# Design review of an antibody Fv against Immunity protein 74

The target is Immunity protein 74 from Bacillota.

Target sequence: MKITGGSNYIKFDLENGYVLKANGEMLVGNKFAVYRDSMKFWEAPHQNEEITEAQIIDIIEKVKRNTSNGTVQILFD

Starting Fv, numbered sequentially along each of the heavy and light chains: VH: EVQLLESGGGLVQPGGSLRLSCAASGFTLSSYRMAWVRQAPGKGLEWVSLLFTYIREPYYADSVKGRFTISRDNSKNTLFLQMNRLRVEDTAVYFCVRRTLDGSGYFDLWGRGTLVTVSS VL: DIQMTQSPSTLSASVGDRVTMTCRASQTIYNQLAWYQQKPGKAPKLLIYQVSNLQSGIPSRFSGSGSGTEFTLTISSLQPDDVATYYCQQSSYVTTFGLGTKVEIK

The predicted pose of the binder on its target:
């Protein structure tokens, strides 16, 4: 899973044709808060599919397992 | 019917403490990111503190960090601001505010405010 | 911190005038800007969110525009009920507000 983003959004690229763009905010201390209530629809070509709670949980667990030396800690809210 | 109601303001000497309460009605407080915003007399708006839903660490403006504590009691549907070591510059109307759910970070519900006066 | 600069500090106009006020951010805030109206002795009220979206119940004479670092609130035809102080707010990083623009009627 590839993670990219800007100062007010983040993208979770599952590397299977599905990309989720979510809203968020940068916090002090090298943290980024992802707004869970913005995790709703996949990007094109899957934009008509709504992400399920199970898929949201899977993304969160993949982020937690990725405890690499990343520069930004990703938190979900 | 949806409203926020602050209480606990008053007159206090410098170095004193106050606890503000914010009762929420018509919605579940724990489902929203909540904040305190203050306004000194004749001045603009200043964000004070932010409480997330799942993220446990609260956030504070530098001017209050280490002196103020935001918290909530979900069983009472109530938000709190504990203010310690109060200074004259903390004199303001304190608003309890609710952030929008759409992930925008804006305040769509405001209480009417409670006045805190810090004066010797 | 992202500083928000509002201008003018005070704006006097006649009923029916088109009035415009600006909000400038010290760095890009993308589209993460809101406008609030505050009348004396009252809490602020959300007018516009995400630059240009009108909050439910707000009259259509209010509009917002801009991007990046420069944003504008416009009242197409000023009404007596619009006498208030207007604040901009960024939500891109550690929320901050402008100092406000006070709108008066001549």
């Amino acid at each position: 899973m590839k993670i990219t983003g800007g100062s007010n959004y983040i993208k979770f690229d599952l590397e299977n044709g599905y990309v989720l763009k979510a809203n968020g905010e940068m916090l002090v201390g090298n943290k980024f808060a992802v707004y869970r209530d913005s995790m709703k629809f996949w990007e094109a070509p899957h934009q008509n599919e709504e992400i399920t709670e199970a898929q949201i949980i899977d993304i969160i667990e993949k982020v937690k397992r990725n405890t690499s030396n990343g520069t930004v800690q990703i938190l979900f809210d | 019917e949806v409203q926020l109601l602050e209480s606990g303001g008053g007159l206090v000497q410098p170095g004193g403490s106050l606890r503000l309460s914010c009762a929420a009605s018509g919605f579940t407080l724990s489902s929203y990111r909540m904040a305190w915003v203050r306004q000194a007399p004749g001045k603009g708006l200043e964000w004070v503190s932010l409480l997330f839903t799942y993220i446990r660490e609260p956030y504070y403006a530098d001017s209050v960090k280490g002196r103020f504590t935001i918290s909530r009691d979900n069983s009472k549907n109530t938000l709190f601001l504990q203010m310690n070591r109060l200074r004259v510059e903390d004199t303001a109307v304190y608003f309890c505010v609710r952030r929008t759910l759409d992930g925008s970070g804006y305040f769509d519900l405001w209480g009417r405010g409670t006045l805190v006066t810090v004066s010797s | 911190d992202i500083q928000m600069t509002q201008s003018p500090s005070t704006l006097s106009a006649s009923v029916g005038d088109r009035v415009t006020m600006t909000c400038r951010a010290s760095q890009t805030i993308y589209n993460q800007l809101a406008w609030y109206q505050q009348k004396p002795g009252k809490a602020p009220k959300l007018l516009i969110y995400q630059v240009s979206n009108l909050q439910s119940g707000i009259p259509s004479r209010f509009s917002g525009s801009g991007s990046g670092t420069e944003f504008t609130l416009t009242i197409s035809s000023l009404q007596p009920d619009d006498v208030a102080t207007y604040y901009c707010q960024q939500s891109s990083y550690v929320t901050t507000f402008g100092l406000g623009t006070k709108v008066e009627i001549k």

All structures and binding outcomes here are computed predictions, not measurements.

Mutant 1. Heavy T53F is predicted to diminish binding relative to the starting design, which remains the parent. In CDR-H2, heavy Thr53 hydrogen-bonds to the target's last residue, Asp77, through both backbone and side chain. Phenylalanine removes the hydroxyl and brings a bulky ring to an acidic patch. That is a plausible cause, though the mutant cannot be placed reliably on the target.

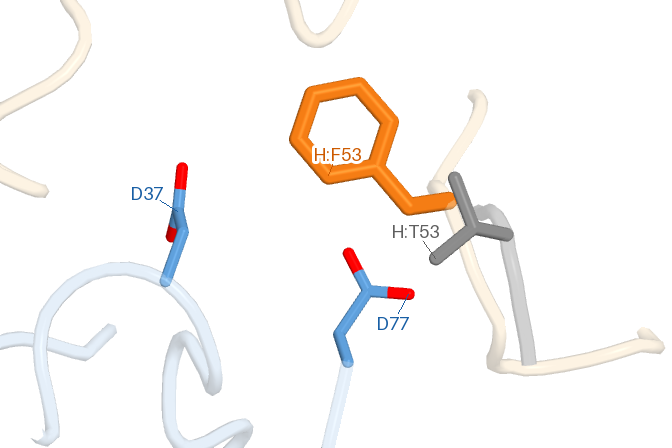
Heavy T53F beside target Asp37 and Asp77, with the old side chain in gray, the new one in orange and target residues in blue. Here and below, any dashes link polar atoms that lie close in one sampled model; some don't hold up in repeat predictions, and the text doesn't count them.

Mutant 2. With heavy F52I, heavy G103S and light S92R, predicted affinity is lower, and the parent stays. Heavy Phe52 rests against target Glu25, Leu27 and Asp77, whereas heavy Gly103 and light Ser92 only graze the target. Losing the broad aromatic face is the natural suspect, but the substitutions come together and the mutant's binding geometry is uncertain.

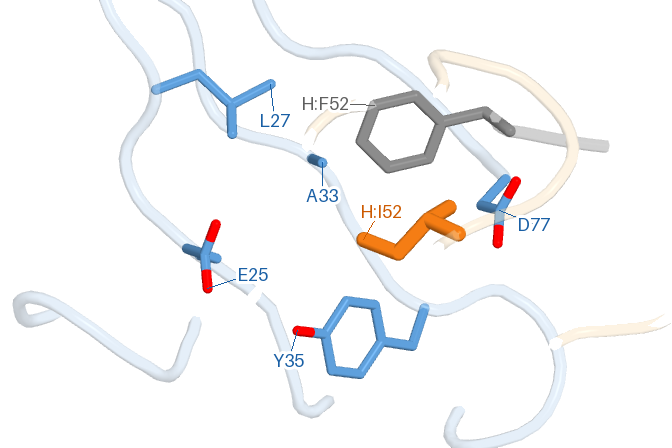
Heavy F52I among target Glu25, Leu27, Ala33, Tyr35 and Asp77.

Mutant 3. Heavy Y54H leaves predicted binding about the same and is not adopted. Heavy Tyr54 lies against target Arg36 and Asp77, and its backbone hydrogen-bonds to Asp77. The smaller histidine gives up the packing but keeps the bond, which suggests that the main chain matters more here than the tyrosine ring.

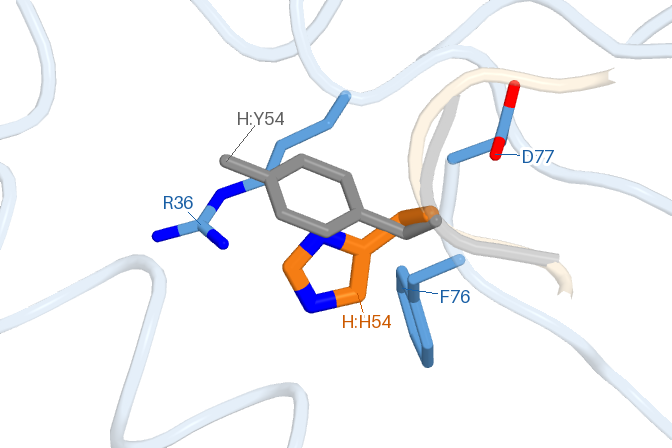
Heavy Y54H near target Arg36, Phe76 and Asp77.

Mutant 4. Combining heavy R99L, heavy L101T and light Y30Q lowers predicted affinity, so the parent is kept. In CDR-H3, heavy Arg99 forms a salt bridge with target Glu25 and a hydrogen bond to target Tyr35, and leucine can make neither. Heavy Leu101 brushes target Asp37, and light Tyr30 leans on target Ser7. The lost charge may matter most, but no dependable model of this complex emerges and the effects cannot be separated.

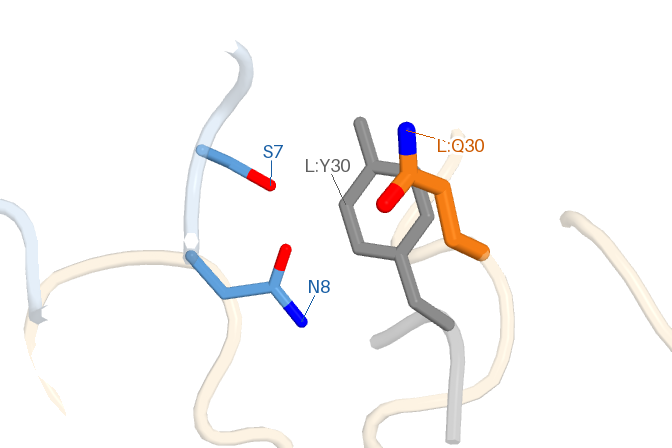
Light Y30Q next to target Ser7 and Asn8.

Mutant 5. Heavy S104G is predicted to boost binding, and this mutant becomes the parent. Both serine and glycine make only glancing contact with target Tyr35, so the contacts do not explain the gain. Glycine allows backbone angles that other residues disfavor and may let CDR-H3 settle more comfortably.

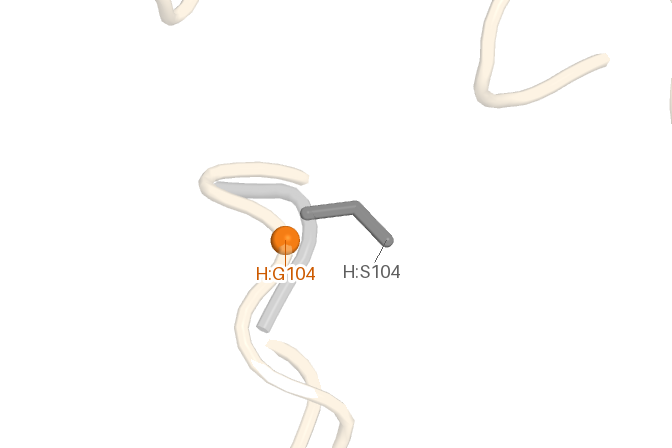
Heavy S104G, with no target residue close enough to be drawn.

Mutant 6. For heavy D102T, predicted affinity is essentially unchanged, and the parent stands. In the parent, heavy Asp102 of CDR-H3 forms a salt bridge with target Lys40. Threonine loses it and merely skims target Asp37. The charge pair appears dispensable, perhaps because water competes well for both partners.

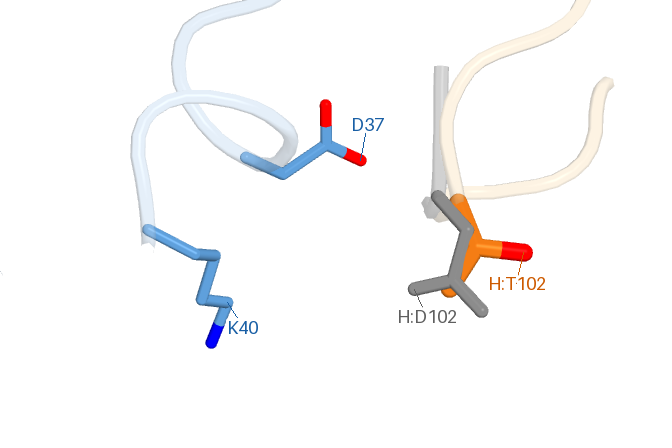
Heavy D102T with target Asp37 and Lys40.

Mutant 7. Light S92L with light V94L makes no appreciable difference to predicted binding, and the pair is set aside. In CDR-L3, light Ser92 has no persistent contact, while leucine reaches target Ser7 and Asn8. Light Leu94 sits against target Val28, which the shorter valine only grazes. The added contact brings no evident benefit, possibly because part of it pairs a hydrocarbon side chain with a polar loop.

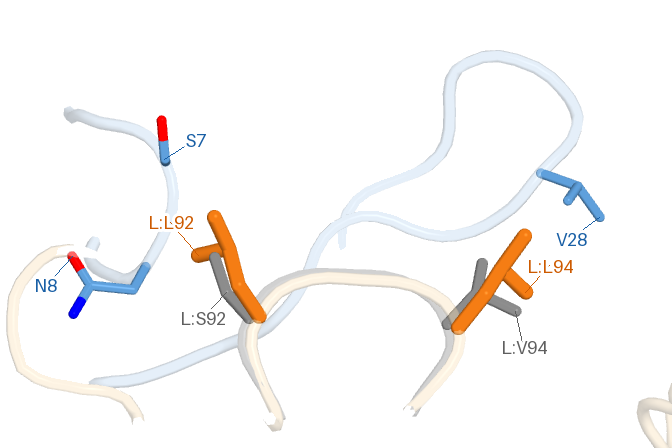
Light S92L and light V94L with target Ser7, Asn8 and Val28.

Mutant 8. Heavy T53K, light S92L and light V94L together leave predicted affinity level with the parent, which is retained. Heavy Lys53 keeps the backbone hydrogen bond to target Asp77 but loses the one from the threonine hydroxyl, and it forms no salt bridge here. Light Leu92 again meets target Ser7 and Asn8, while light Leu94 only brushes target Val28. The hydroxyl therefore seems replaceable, and mutant 1 more likely suffers from the ring's bulk or nonpolar character.

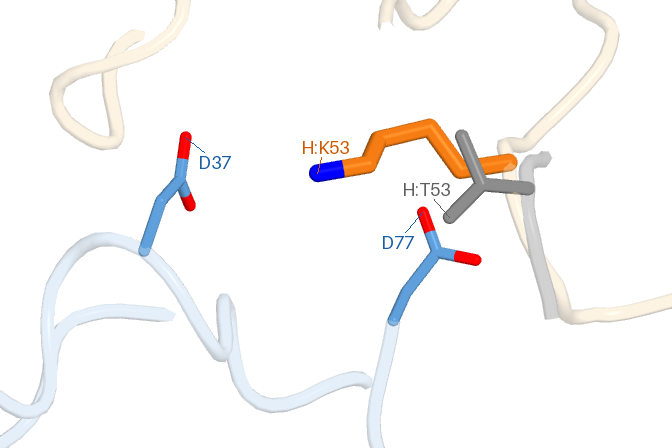
Heavy T53K beside target Asp37 and Asp77.

Mutant 9. Heavy E57S plus heavy G103N is predicted to diminish binding, and neither is carried forward. Serine at heavy 57, in CDR-H2, gives up the glutamate's salt bridge with target Lys31 and finds no other partner. Heavy Asn103 lightly touches target Asn23 and Tyr35, where glycine has no lasting contact, and the hydrogen bond from heavy Arg99 to Tyr35 disappears. Either lost interaction could contribute.

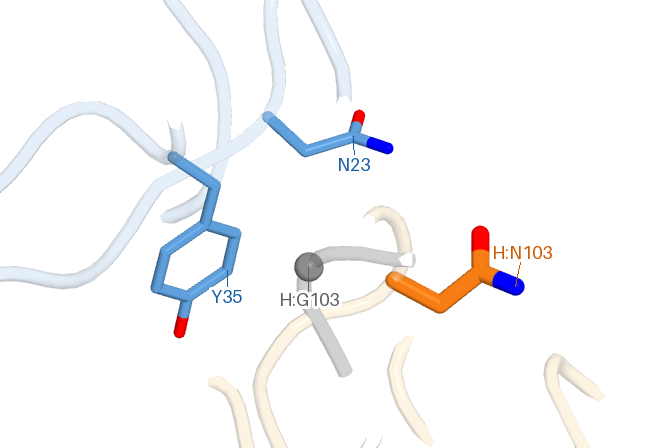
Heavy G103N near target Asn23 and Tyr35.

Mutant 10. Predicted affinity is lower with heavy R33K, leaving the parent in place. In CDR-H1, heavy Arg33 lies against target Tyr35, forms a salt bridge with target Asp77 and hydrogen-bonds to that residue's backbone. The lysine mutant has no well-defined position on the target. Since the charge is conserved, the site probably needs the flat guanidinium group, which can donate hydrogen bonds in several directions while resting against a ring.

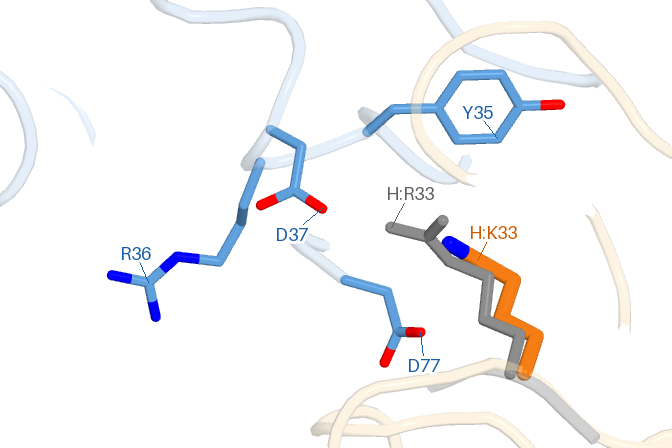
Heavy R33K among target Tyr35, Arg36, Asp37 and Asp77.

Mutant 11. Heavy R33G, heavy G103P and light Y30H are together predicted to diminish binding sharply, and the parent is unchanged. Glycine removes the side chain with which heavy Arg33 engages target Tyr35 and Asp77. Proline may distort CDR-H3, and histidine shrinks the light-chain ring beside target Ser7. The modelled arrangement is unreliable. Mutant 10 points to the arginine as a likely cause, though the other substitutions may deepen the loss.

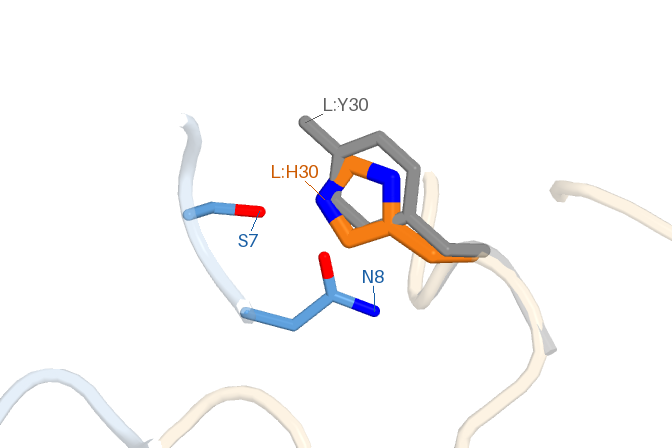
Light Y30H near target Ser7 and Asn8, with the mutant laid onto the parent's pose.

Mutant 12. Light S92L and light Y93L give much the same predicted affinity as the parent and are not taken up. Light Leu92 now contacts target Met26. Light Leu93 keeps the tyrosine's contact with Met26 and adds target Leu27, a reasonable match for this hydrophobic stretch of strand. Meanwhile heavy Ile55 loses its packing against target Ala33, so gains and losses may cancel.

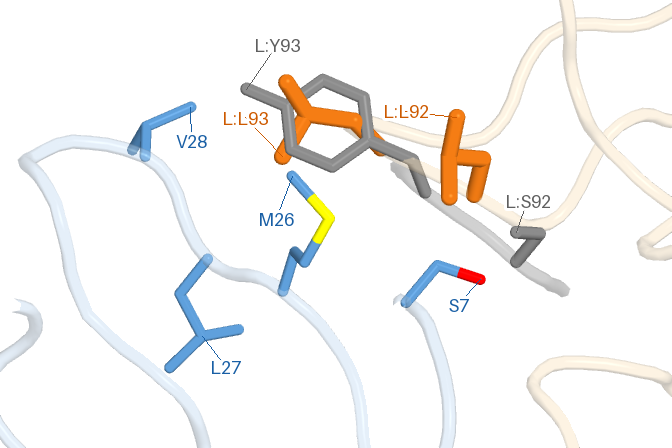
Light Y93L and light S92L with target Ser7, Met26, Leu27 and Val28.

Mutant 13. With heavy T53K, light S91K and light Y93L, predicted affinity is higher, and all three enter the parent. Heavy Lys53 keeps its backbone bond to target Asp77 and this time forms a salt bridge with target Asp37. In CDR-L3, light Lys91 lies along target Glu25 and pairs with its charge, where serine has no regular contact. Light Leu93 covers target Met26 and Leu27, while heavy Phe52 loses contact with Glu25. Better charge matching is a likely explanation. Only light S91K has not already appeared in a neutral mutant, but it is not tested alone and cannot be given the credit.

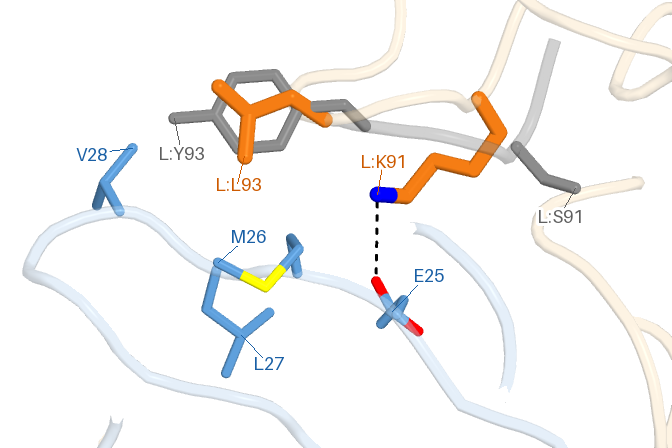
Light Y93L and light S91K with target Glu25, Met26, Leu27 and Val28.

Mutant 14. Heavy G103I is predicted to boost binding and is carried forward. Isoleucine, like the glycine in this parent, only skims target Asn23 and Tyr35, so the contacts offer no explanation. Its branched side chain may steady CDR-H3. The earlier losses with serine, asparagine and proline here all involve other substitutions and different parents, so they do not establish a need for glycine.

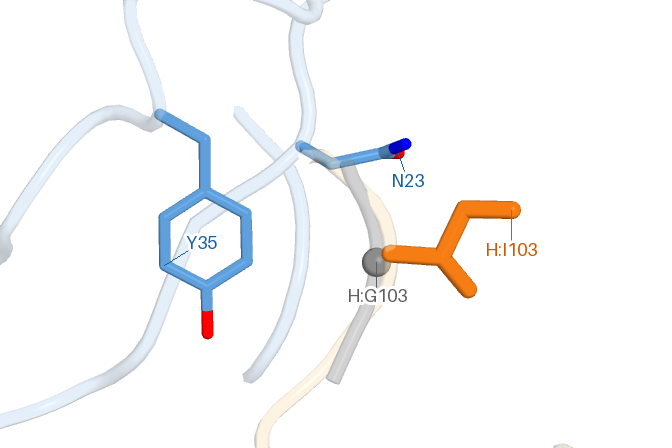
Heavy G103I near target Asn23 and Tyr35.

Mutant 15. Light Q32N together with light V94L raises predicted affinity, giving a new parent. In CDR-L1, light Gln32 hydrogen-bonds to target Ser7 and rests against target Asn8. The shorter asparagine keeps both interactions and adds a hydrogen bond to Asn8, while light Leu94 makes fuller contact with target Val28. The heavy chain adjusts too: Arg33 gains a salt bridge with target Asp37, and Tyr54 gains packing against target Arg36. Heavy Asp102 trades packing against target Asp37 and Ser38 for a hydrogen bond to target Asn23, and heavy Arg99 loses its bond to target Tyr35. Light V94L features in earlier neutral mutants, which hints at the asparagine without isolating it.

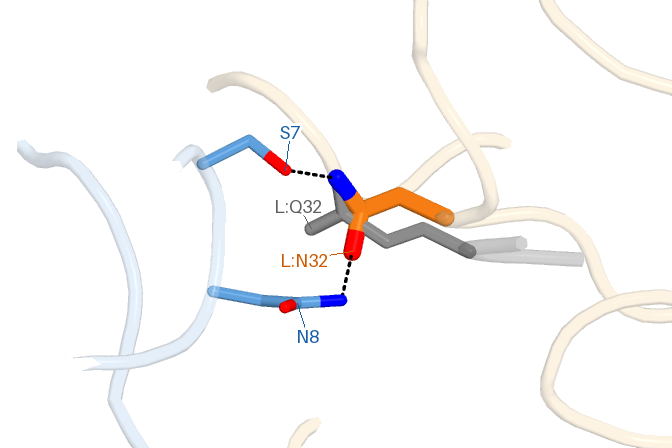
Light Q32N beside target Ser7 and Asn8.

Mutant 16. Predicted binding holds steady with light L54R and light S92L, and the parent is kept. Light position 54, in CDR-L2, stays clear of the target as either leucine or arginine. Light Leu92 turns the serine's slight touch on target Met26 into proper packing, but once again a mutant carrying this leucine shows no net gain.

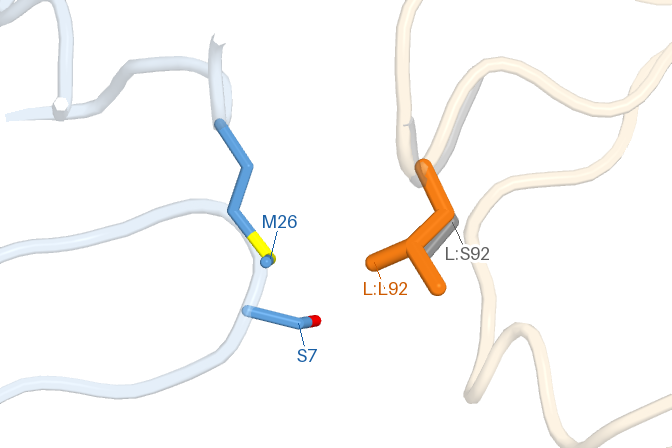
Light S92L with target Ser7 and Met26.

Mutant 17. Light N53I has little effect on predicted affinity and is not adopted. Neither asparagine nor isoleucine at this CDR-L2 position makes sustained contact with the target, so the added hydrophobic surface presumably has nothing to bury against.

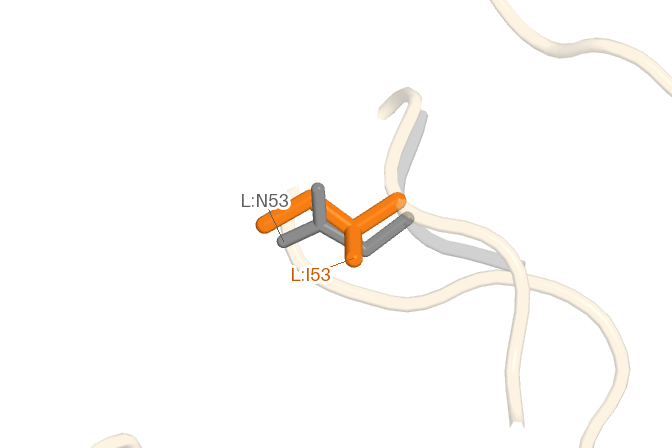
Light N53I, with no target residue close enough to be drawn.

The best design overall is mutant 15, which carries heavy T53K, G103I and S104G and light Q32N, S91K, Y93L and V94L. Its predicted affinity is far higher than that of the starting design, and its interface is modelled with confidence.

Final sequence: VH: EVQLLESGGGLVQPGGSLRLSCAASGFTLSSYRMAWVRQAPGKGLEWVSLLFKYIREPYYADSVKGRFTISRDNSKNTLFLQMNRLRVEDTAVYFCVRRTLDIGGYFDLWGRGTLVTVSS VL: DIQMTQSPSTLSASVGDRVTMTCRASQTIYNNLAWYQQKPGKAPKLLIYQVSNLQSGIPSRFSGSGSGTEFTLTISSLQPDDVATYYCQQKSLLTTFGLGTKVEIK

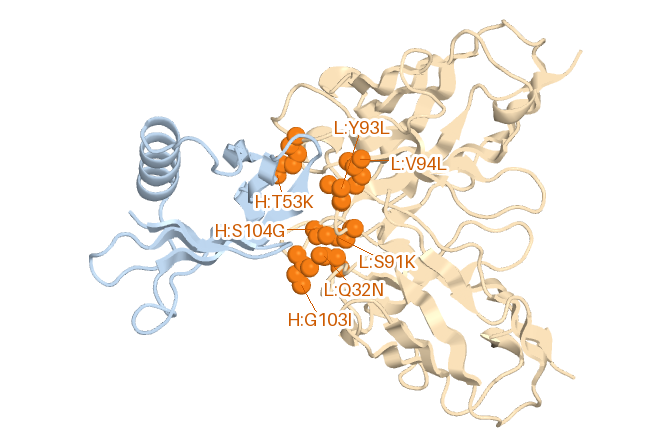
The whole final complex, with the target in pale blue, the binder in pale orange and the side chains that differ from the start as orange spheres.

The predictions favor a binder that anchors on the target's acidic residues. Target Asp77 is central, held by the backbone of heavy residues 53 to 55 and by heavy Arg33, which also engages target Tyr35 and Asp37. Arginine is preferred at heavy 33, and lysine suits heavy 53 beside Asp37. Target Glu25 pairs with heavy Arg99. Light Lys91 can also reach Glu25, but that salt bridge, like the one from heavy Glu57 to target Lys31, is not among the final model's main contacts.

Around these charges, the models favor hydrophobic cover for the target's strands and adjoining loop. Heavy Phe52 and Tyr59 lie over target Leu27, heavy Ile55 meets target Ala33 and Leu75, and light Leu93 and Leu94 cover target Met26 to Val28. The polar loop at target Ser7 and Asn8 suits short hydrogen-bonding side chains, here light Asn31 and Asn32, with light Tyr30 alongside. In CDR-H3, heavy Ile103 and Gly104 are each favored despite making little contact.

The predictions argue against replacing heavy Arg33, even with lysine, and against phenylalanine at heavy 53. Heavy Phe52, Glu57 and Arg99 are safer kept, although the evidence comes only from combined substitutions. Little is expected from leucine at light 92 or from changes at light 53 and 54, which do not reach the target.